# Fitting a minibinder to an EthD family reductase

This site on an EthD family reductase poses a mixed chemical problem. Hydrophobic side chains from helices and a strand lie beside polar side chains and exposed backbone, so a binder must cover nonpolar surface while replacing the hydrogen bonds that buried polar groups would make with water. All structures and outcomes here are computed, not measured.

Target sequence: MIKVSVFYRNEPGARFDFDYYTTKHLPLVRDKLGTALTGIAADKGIAGGAPGSAPTYVAIAHLYFESVESFQAAFNPVAEAILGDIPNYTDLQPDLQISEVAVNASRSEKGEMRIHGH

Starting minibinder: QKTKYERQFDALVRAFENDPSRDMIILFGLQYLHIMREIKGDPRGLKLAKKVEKFMEKVEADKKARQ

Predicted starting complex, target first:
């Protein structure tokens, strides 16, 4: 399992429309990538690590795929449609990272710890 | 002869030359190319990495000048 992470660095004066991002852009991404997308997470920055600091990133998204090959096959045909939507919510250049998922776990509504990707 | 990654880089350069306003898409594409090259291993990687870095700087400078 791999994760494609997209980072939007907090920059003075830059626009980031989080409502559009979560209600328009991410649904577009989900629809275009289809079943190849095995999971999605998006985060709104709250604070940086230093006392009183602004968040380093205004937004972070994580897109999960079975493999790099699965990501390439799904993304390449729709890349222009997805990337072309970016100016509708931000002036920030997204930074990209692809990672192998080493640990992925969450607590269920019943409090049980779930380890994903097994 | 050019590698797959050298051809992909040339395509991104031509795309920028044809329409510099697509800088966000081009910069994303350059990041994607770099990552795929690192994952797959590219014996010509150092030379191409320097070209990609210089071209990213050019695209960033052009984007800033148009703001």
């Amino acid at each position: 399992m791999i994760k494609v992470s997209v980072f939007y660095r907090n920059e003075p004066g830059a626009r980031f429309d989080f409502d559009y991002y979560t209600t328009k852009h991410l649904p577009l991404v989900r629809d275009k990538l289809g079943t190849a997308l095995t999971g999605i997470a998006a985060d709104k920055g709250i604070a940086g690590g230093a006392p009183g600091s602004a968040p380093t990133y205004v937004a972070i998204a994580h897109l999960y795929f079975e493999s790099v090959e699965s990501f390439q096959a799904a993304f390449n045909p729709v890349a222009e449609a997805i990337l072309g939507d970016i100016p509708n919510y931000t002036d920030l250049q997204p930074d990209l990272q692809i990672s192998e998922v080493a640990v992925n776990a969450s607590r269920s509504e019943k409090g049980e710890m779930r380890i994903h990707g097994h | 002869q050019k590698t797959k990654y050298e051809r992909q880089f040339d395509a991104l350069v031509r795309a920028f030359e044809n329409d510099p306003s697509r800088d966000m898409i081009i910069l994303f594409g350059l990041q994607y190319l770099h990552i795929m090259r690192e994952i797959k291993g590219d014996p010509r990687g150092l030379k191409l990495a320097k070209k990609v870095e210089k071209f990213m700087e050019k695209v960033e400078a052009d984007k800033k000048a148009r703001q």

The binder's second helix supplies most of the starting interface. Each candidate is made from the current lead, the best design so far, and compared with it.

## L27W

Binder Leu27, in the second helix, rests against target Gln93. With tryptophan here, predicted affinity is higher, and the candidate becomes the current lead.

Trp27 keeps that contact, reaches target Pro94 and hydrogen-bonds to its backbone. The indole probably helps by combining a broad surface with an NH donor that leucine lacks. Nearby, binder Met24 and Lys63 lose hydrogen bonds to target Gln93, and Lys63 bonds instead to the backbone of target Asp91.

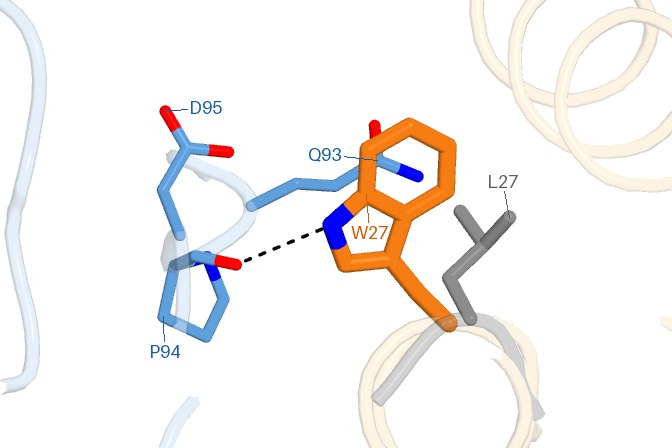
L27W, with the old side chain gray, the new one orange, and target Gln93, Pro94 and Asp95 blue. Only one of the repeated predictions is pictured each time, with dashes for its possible hydrogen bonds; the discussion ignores those that don't recur across predictions.

## R22K

Arg22, in a binder loop, forms a salt bridge with target Glu80. Lysine leaves predicted affinity essentially unchanged, so arginine stays. Lys22 makes no lasting target contact, which suggests that the bridge contributes little.

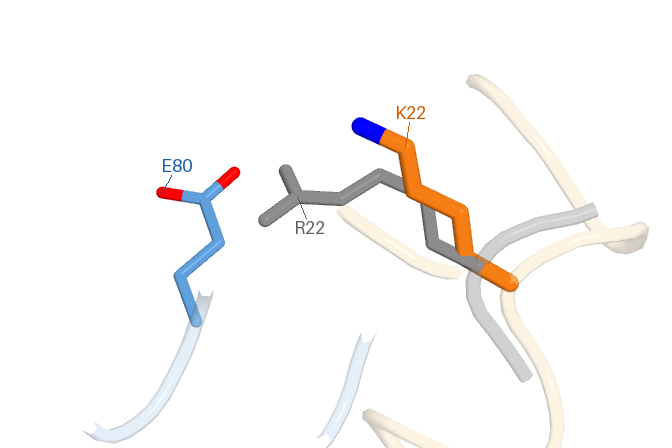
R22K beside target Glu80.

## Y32F

Binder Tyr32 lies against target Phe71, Gln72, Phe75 and Asn76, and hydrogen-bonds to Asn76. The phenylalanine candidate is expected to be a much weaker binder and is dropped. It cannot be placed reliably on the target, but only the hydroxyl has been removed, so that group's hydrogen bond probably matters.

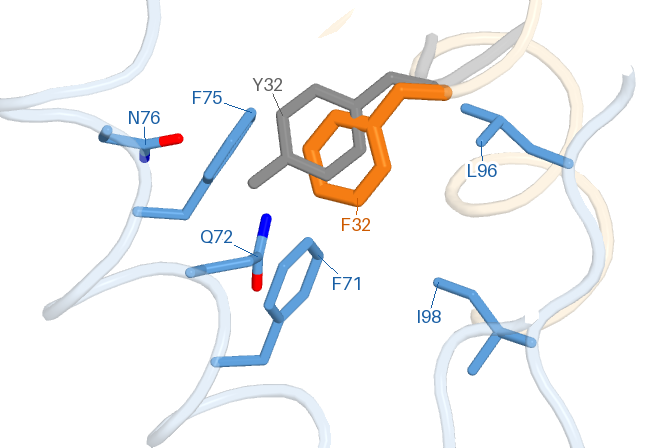
Y32F among target Phe71, Gln72, Phe75 and Asn76.

## R22N + I35V

Binder Arg22 pairs with target Glu80, while Ile35 touches Leu96 and Ile98 on the target strand. Predicted affinity falls sharply, and neither mutation is kept. The bound arrangement is uncertain. Valine may be too short to cover the strand, although asparagine could share the blame.

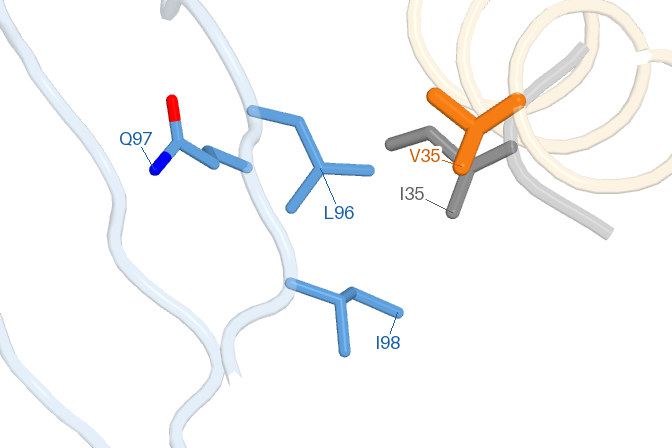
I35V laid onto the earlier design's pose, near target Leu96, Gln97 and Ile98.

## R22H + Y32F + M36D

This candidate replaces binder Arg22 and Tyr32, partners of target Glu80 and Asn76, and Met36, which touches target Val68 and Gln72. Its predicted affinity is far lower, so the current lead stands. No dependable complex emerges. Y32F alone was already costly, and aspartate may add the penalty of a charge against nonpolar surface.

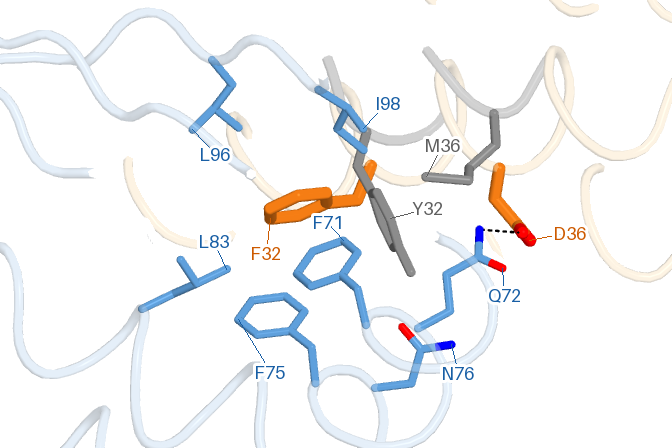
Y32F and M36D with target Phe71, Gln72, Phe75 and Asn76.

## K40R + K63E

Binder Lys40 forms a salt bridge with target Glu69. Lys63, in the third helix, meets target Gln93 and the Asp91 backbone. Much weaker binding is predicted, and both mutations are discarded.

The new contacts are unknown. Arginine preserves charge, whereas glutamate reverses it and cannot donate a hydrogen bond to a backbone carbonyl, making K63E the likelier cause.

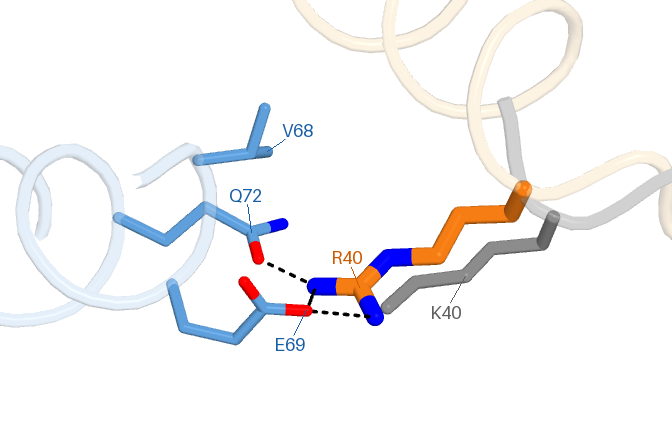
K40R near target Val68, Glu69 and Gln72.

## F28M

Binder Phe28 sits centrally, against target Phe75, Leu83 and Leu96. The methionine candidate is expected to be a stronger binder and takes over as the current lead.

Met28 gives up target Phe75 but adds Ile86 and Pro94, and binder Met24 also reaches that proline. A flexible, nonpolar chain may follow this surface better than a rigid ring.

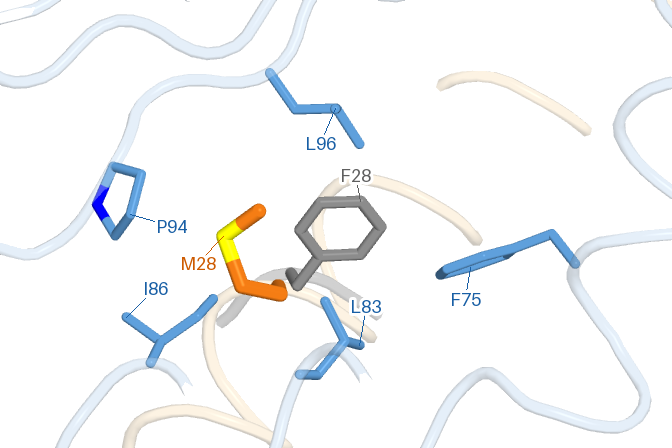
F28M among target Phe75, Leu83, Ile86, Pro94 and Leu96.

## M28E

Binder Met28 now touches target Leu83, Ile86, Pro94 and Leu96. Glutamate lowers predicted affinity greatly, so methionine remains. The candidate has no well-defined placement, plausibly because a carboxylate here would shed water without finding a polar partner.

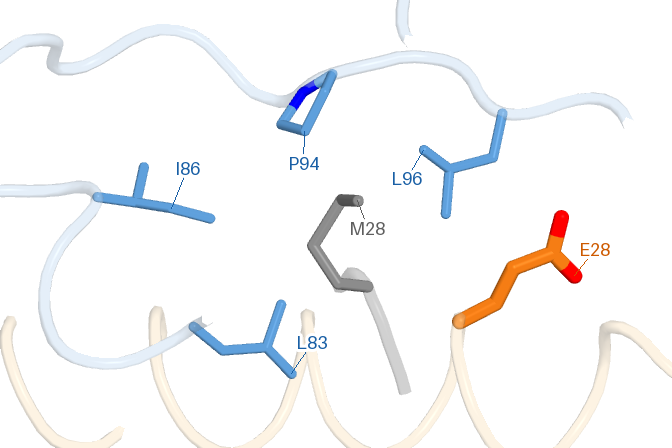
M28E facing target Leu83, Ile86, Pro94 and Leu96.

## W27K + M28F

Binder Trp27 bonds to the backbone of target Pro94, and Met28 covers the adjoining hydrophobic patch. Replacing both gives a far weaker predicted binder, which is set aside. Its contacts are unresolved, but it undoes both earlier gains, and lysine probably cannot match the indole's packing.

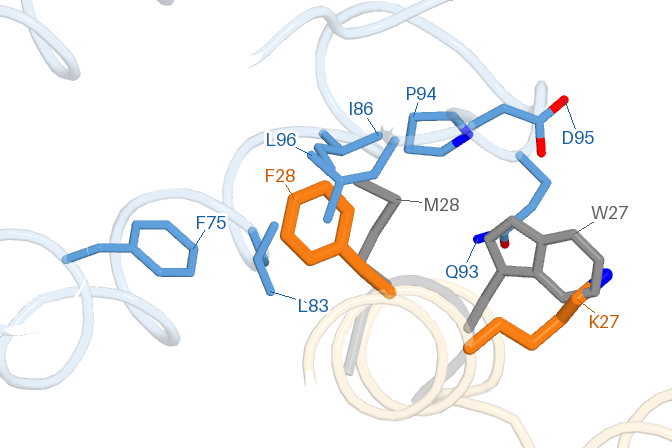
W27K and M28F with target Phe75, Leu83, Gln93, Pro94 and Leu96.

## M24I + K40S + K63H

Binder Met24 touches target Ile86, Pro87, Gln93 and Pro94. Binder Lys40 now hydrogen-bonds to target Gln72, and Lys63 to the backbone of target Asp91. Predicted affinity rises, and all three mutations are carried forward.

Ile24 lies against target Ile86 and Asp91, Ser40 has no persistent partner, and His63 preserves the lysine's contacts. Binder Asp23 gains a hydrogen bond to target Gln93. The fit along the target loop may improve, but no single mutation can be credited.

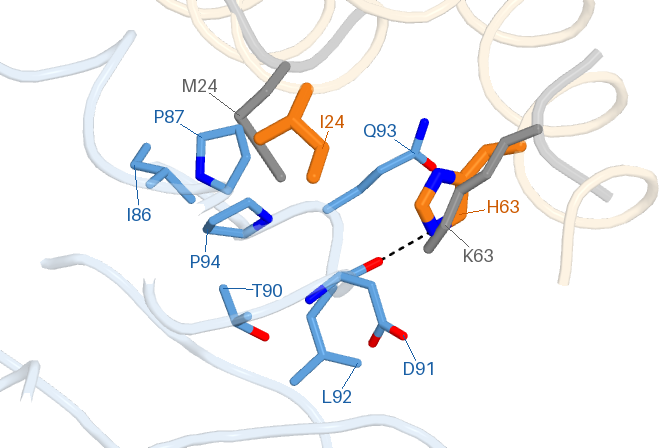
M24I and K63H beside target Ile86, Pro87, Asp91 and Gln93.

## Q8E + I39M + V59S

Gln8, in the binder's first helix, has no regular target contact. Binder Ile39 touches target Val68, and Val59, in the third helix, only grazes target Gln93. The candidate is expected to bind much more weakly and is not kept. Without a trustworthy bound structure, the contacts cannot identify the cause.

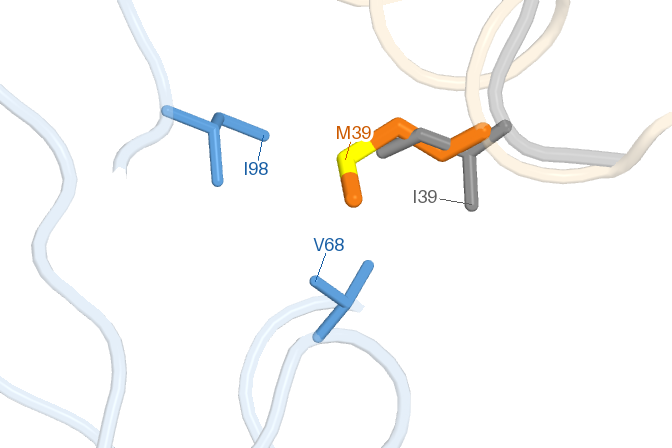
I39M near target Val68 and Ile98.

## K54E + V59S

Both positions lie in the binder's third helix, where Lys54 has no stable target partner and Val59 skims target Gln93. Predicted affinity is again far lower, leaving the current lead in place. The binding geometry is unclear, though suspicion falls on V59S, shared with the previous candidate.

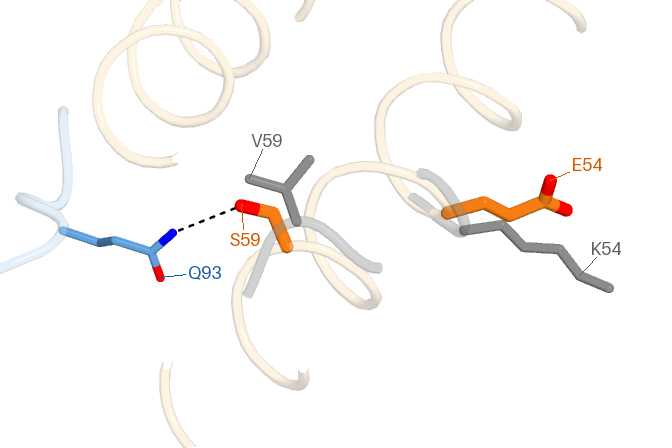
K54E and V59S with target Gln93.

## Y32F + I39K + E60Q

Binder Tyr32 bonds to target Asn76, Ile39 covers target Val68, and Glu60 brushes target Gln93. A large drop in predicted affinity rules this combination out.

Phe32 touches target Phe71 and Leu96 but loses Phe75 and Asn76. Lys39 loses target Val68, while Gln60 remains marginal. The missing hydroxyl and lost nonpolar packing may both contribute.

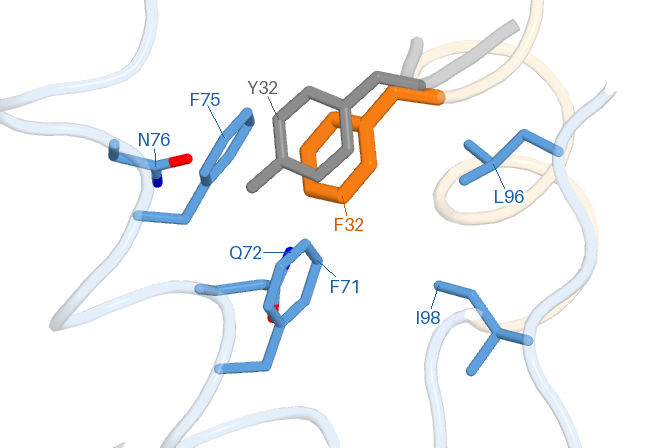
Y32F with target Phe71, Phe75, Asn76 and Leu96.

## W27L + Q31R

Binder Trp27 and Gln31 both hydrogen-bond to target backbone, the first at Pro94 and the second at Pro94 and Leu96. This candidate is expected to be a far weaker binder and is rejected. Its placement is doubtful, but leucine cannot supply the indole's bond, and arginine may be too long to reproduce glutamine's geometry.

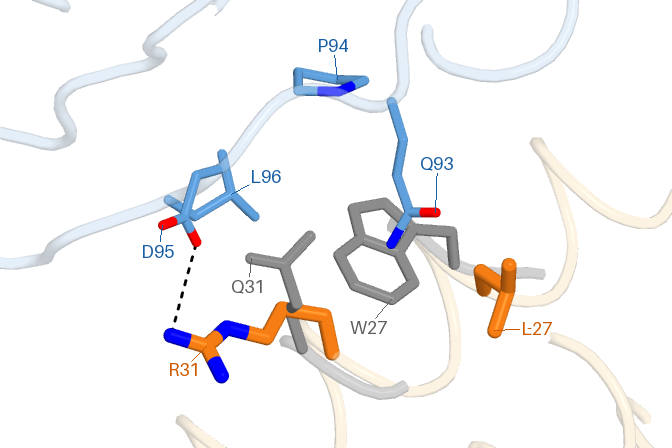
W27L and Q31R along target Gln93, Pro94, Asp95 and Leu96.

## V59S

Binder Val59, at the fringe of target Gln93, now changes alone. Predicted affinity is much lower, so valine is retained.

Ser59 gains a hydrogen bond to target Gln93, while binder Asp23 loses its own, and binder Ile25 shifts from target Glu80 to Gly84. These changes hardly explain so large a loss; valine may instead support packing within the binder. V59S could also account for the losses in both earlier candidates containing it.

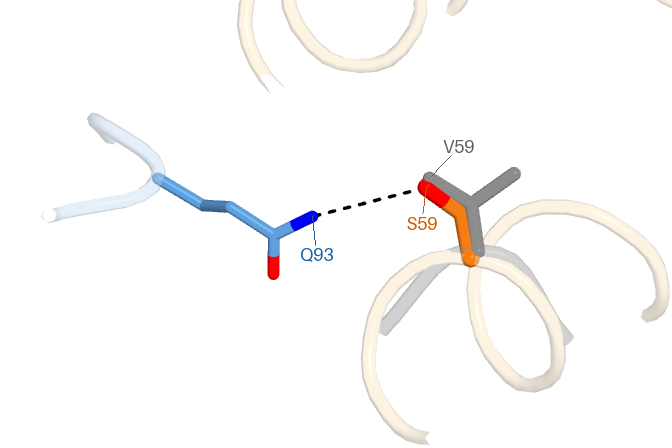
V59S beside target Gln93.

## I25M + G29E

In the binder's second helix, Ile25 touches target Glu80 and Leu83, and Gly29 scarcely reaches that leucine. Predicted affinity is higher with the pair, which joins the current lead.

Met25 keeps the isoleucine's partners, and Glu29 rests against target Leu83, although binder Asp23 loses its bond to target Gln93. Glutamate's methylene groups may add packing, and replacing glycine may steady the helix, but the two mutations are not tested separately.

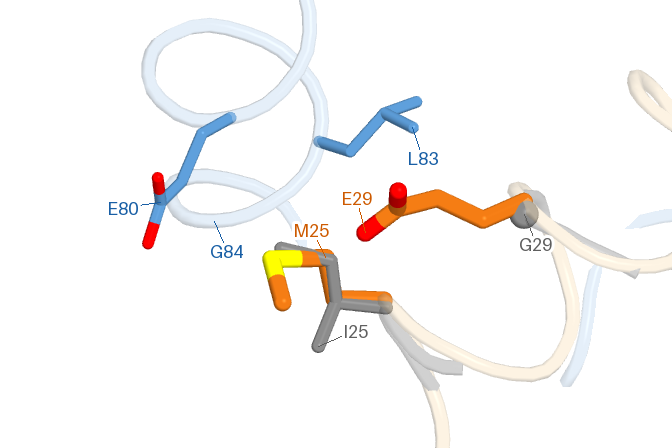
I25M and G29E near target Glu80, Leu83 and Gly84.

## M24I + I25M + L27W + F28M + G29E + K40S + K63H

The best design overall carries these mutations and is expected to be a much stronger binder than the starting design, with a confidently modelled interface.

Final sequence: QKTKYERQFDALVRAFENDPSRDIMIWMELQYLHIMREISGDPRGLKLAKKVEKFMEKVEADHKARQ

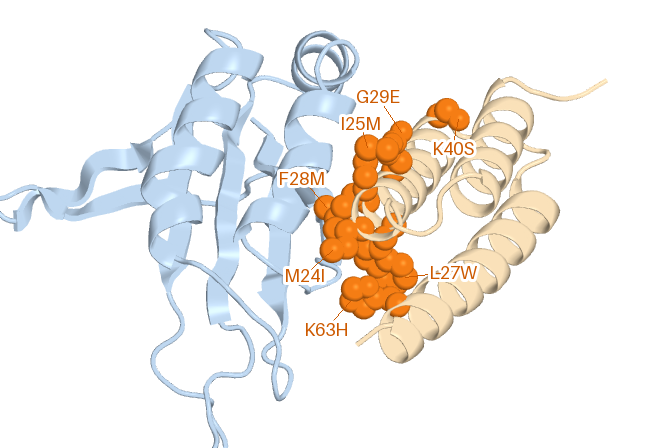
The final complex, with the target pale blue, the binder pale orange and side chains that differ from the start as orange spheres.

## What this target wants from a binder

The predictions favor a nonpolar helix face with well-placed hydrogen-bonding groups. At binder position 28, methionine suits the patch around target Leu83, Pro94 and Leu96 better than phenylalanine, and far better than glutamate. Binder Ile35, Met36 and Ile39 extend this face toward target Ile98 and Val68, though they are varied only in combinations.

Among polar contacts, the clearest preferences are binder Tyr32, with its hydroxyl at target Asn76, and Trp27, bonded to the backbone of target Pro94. Binder Gln31 and His63 also engage target backbone, while Ile24, Met25 and Glu29 add packing; support for these comes from grouped mutations.

The predictions disfavor charge in the hydrophobic center, removal of the binder's Tyr32 hydroxyl, and serine in place of its Val59, despite that residue's minimal target contact. The peripheral salt bridge from binder Arg22 appears dispensable.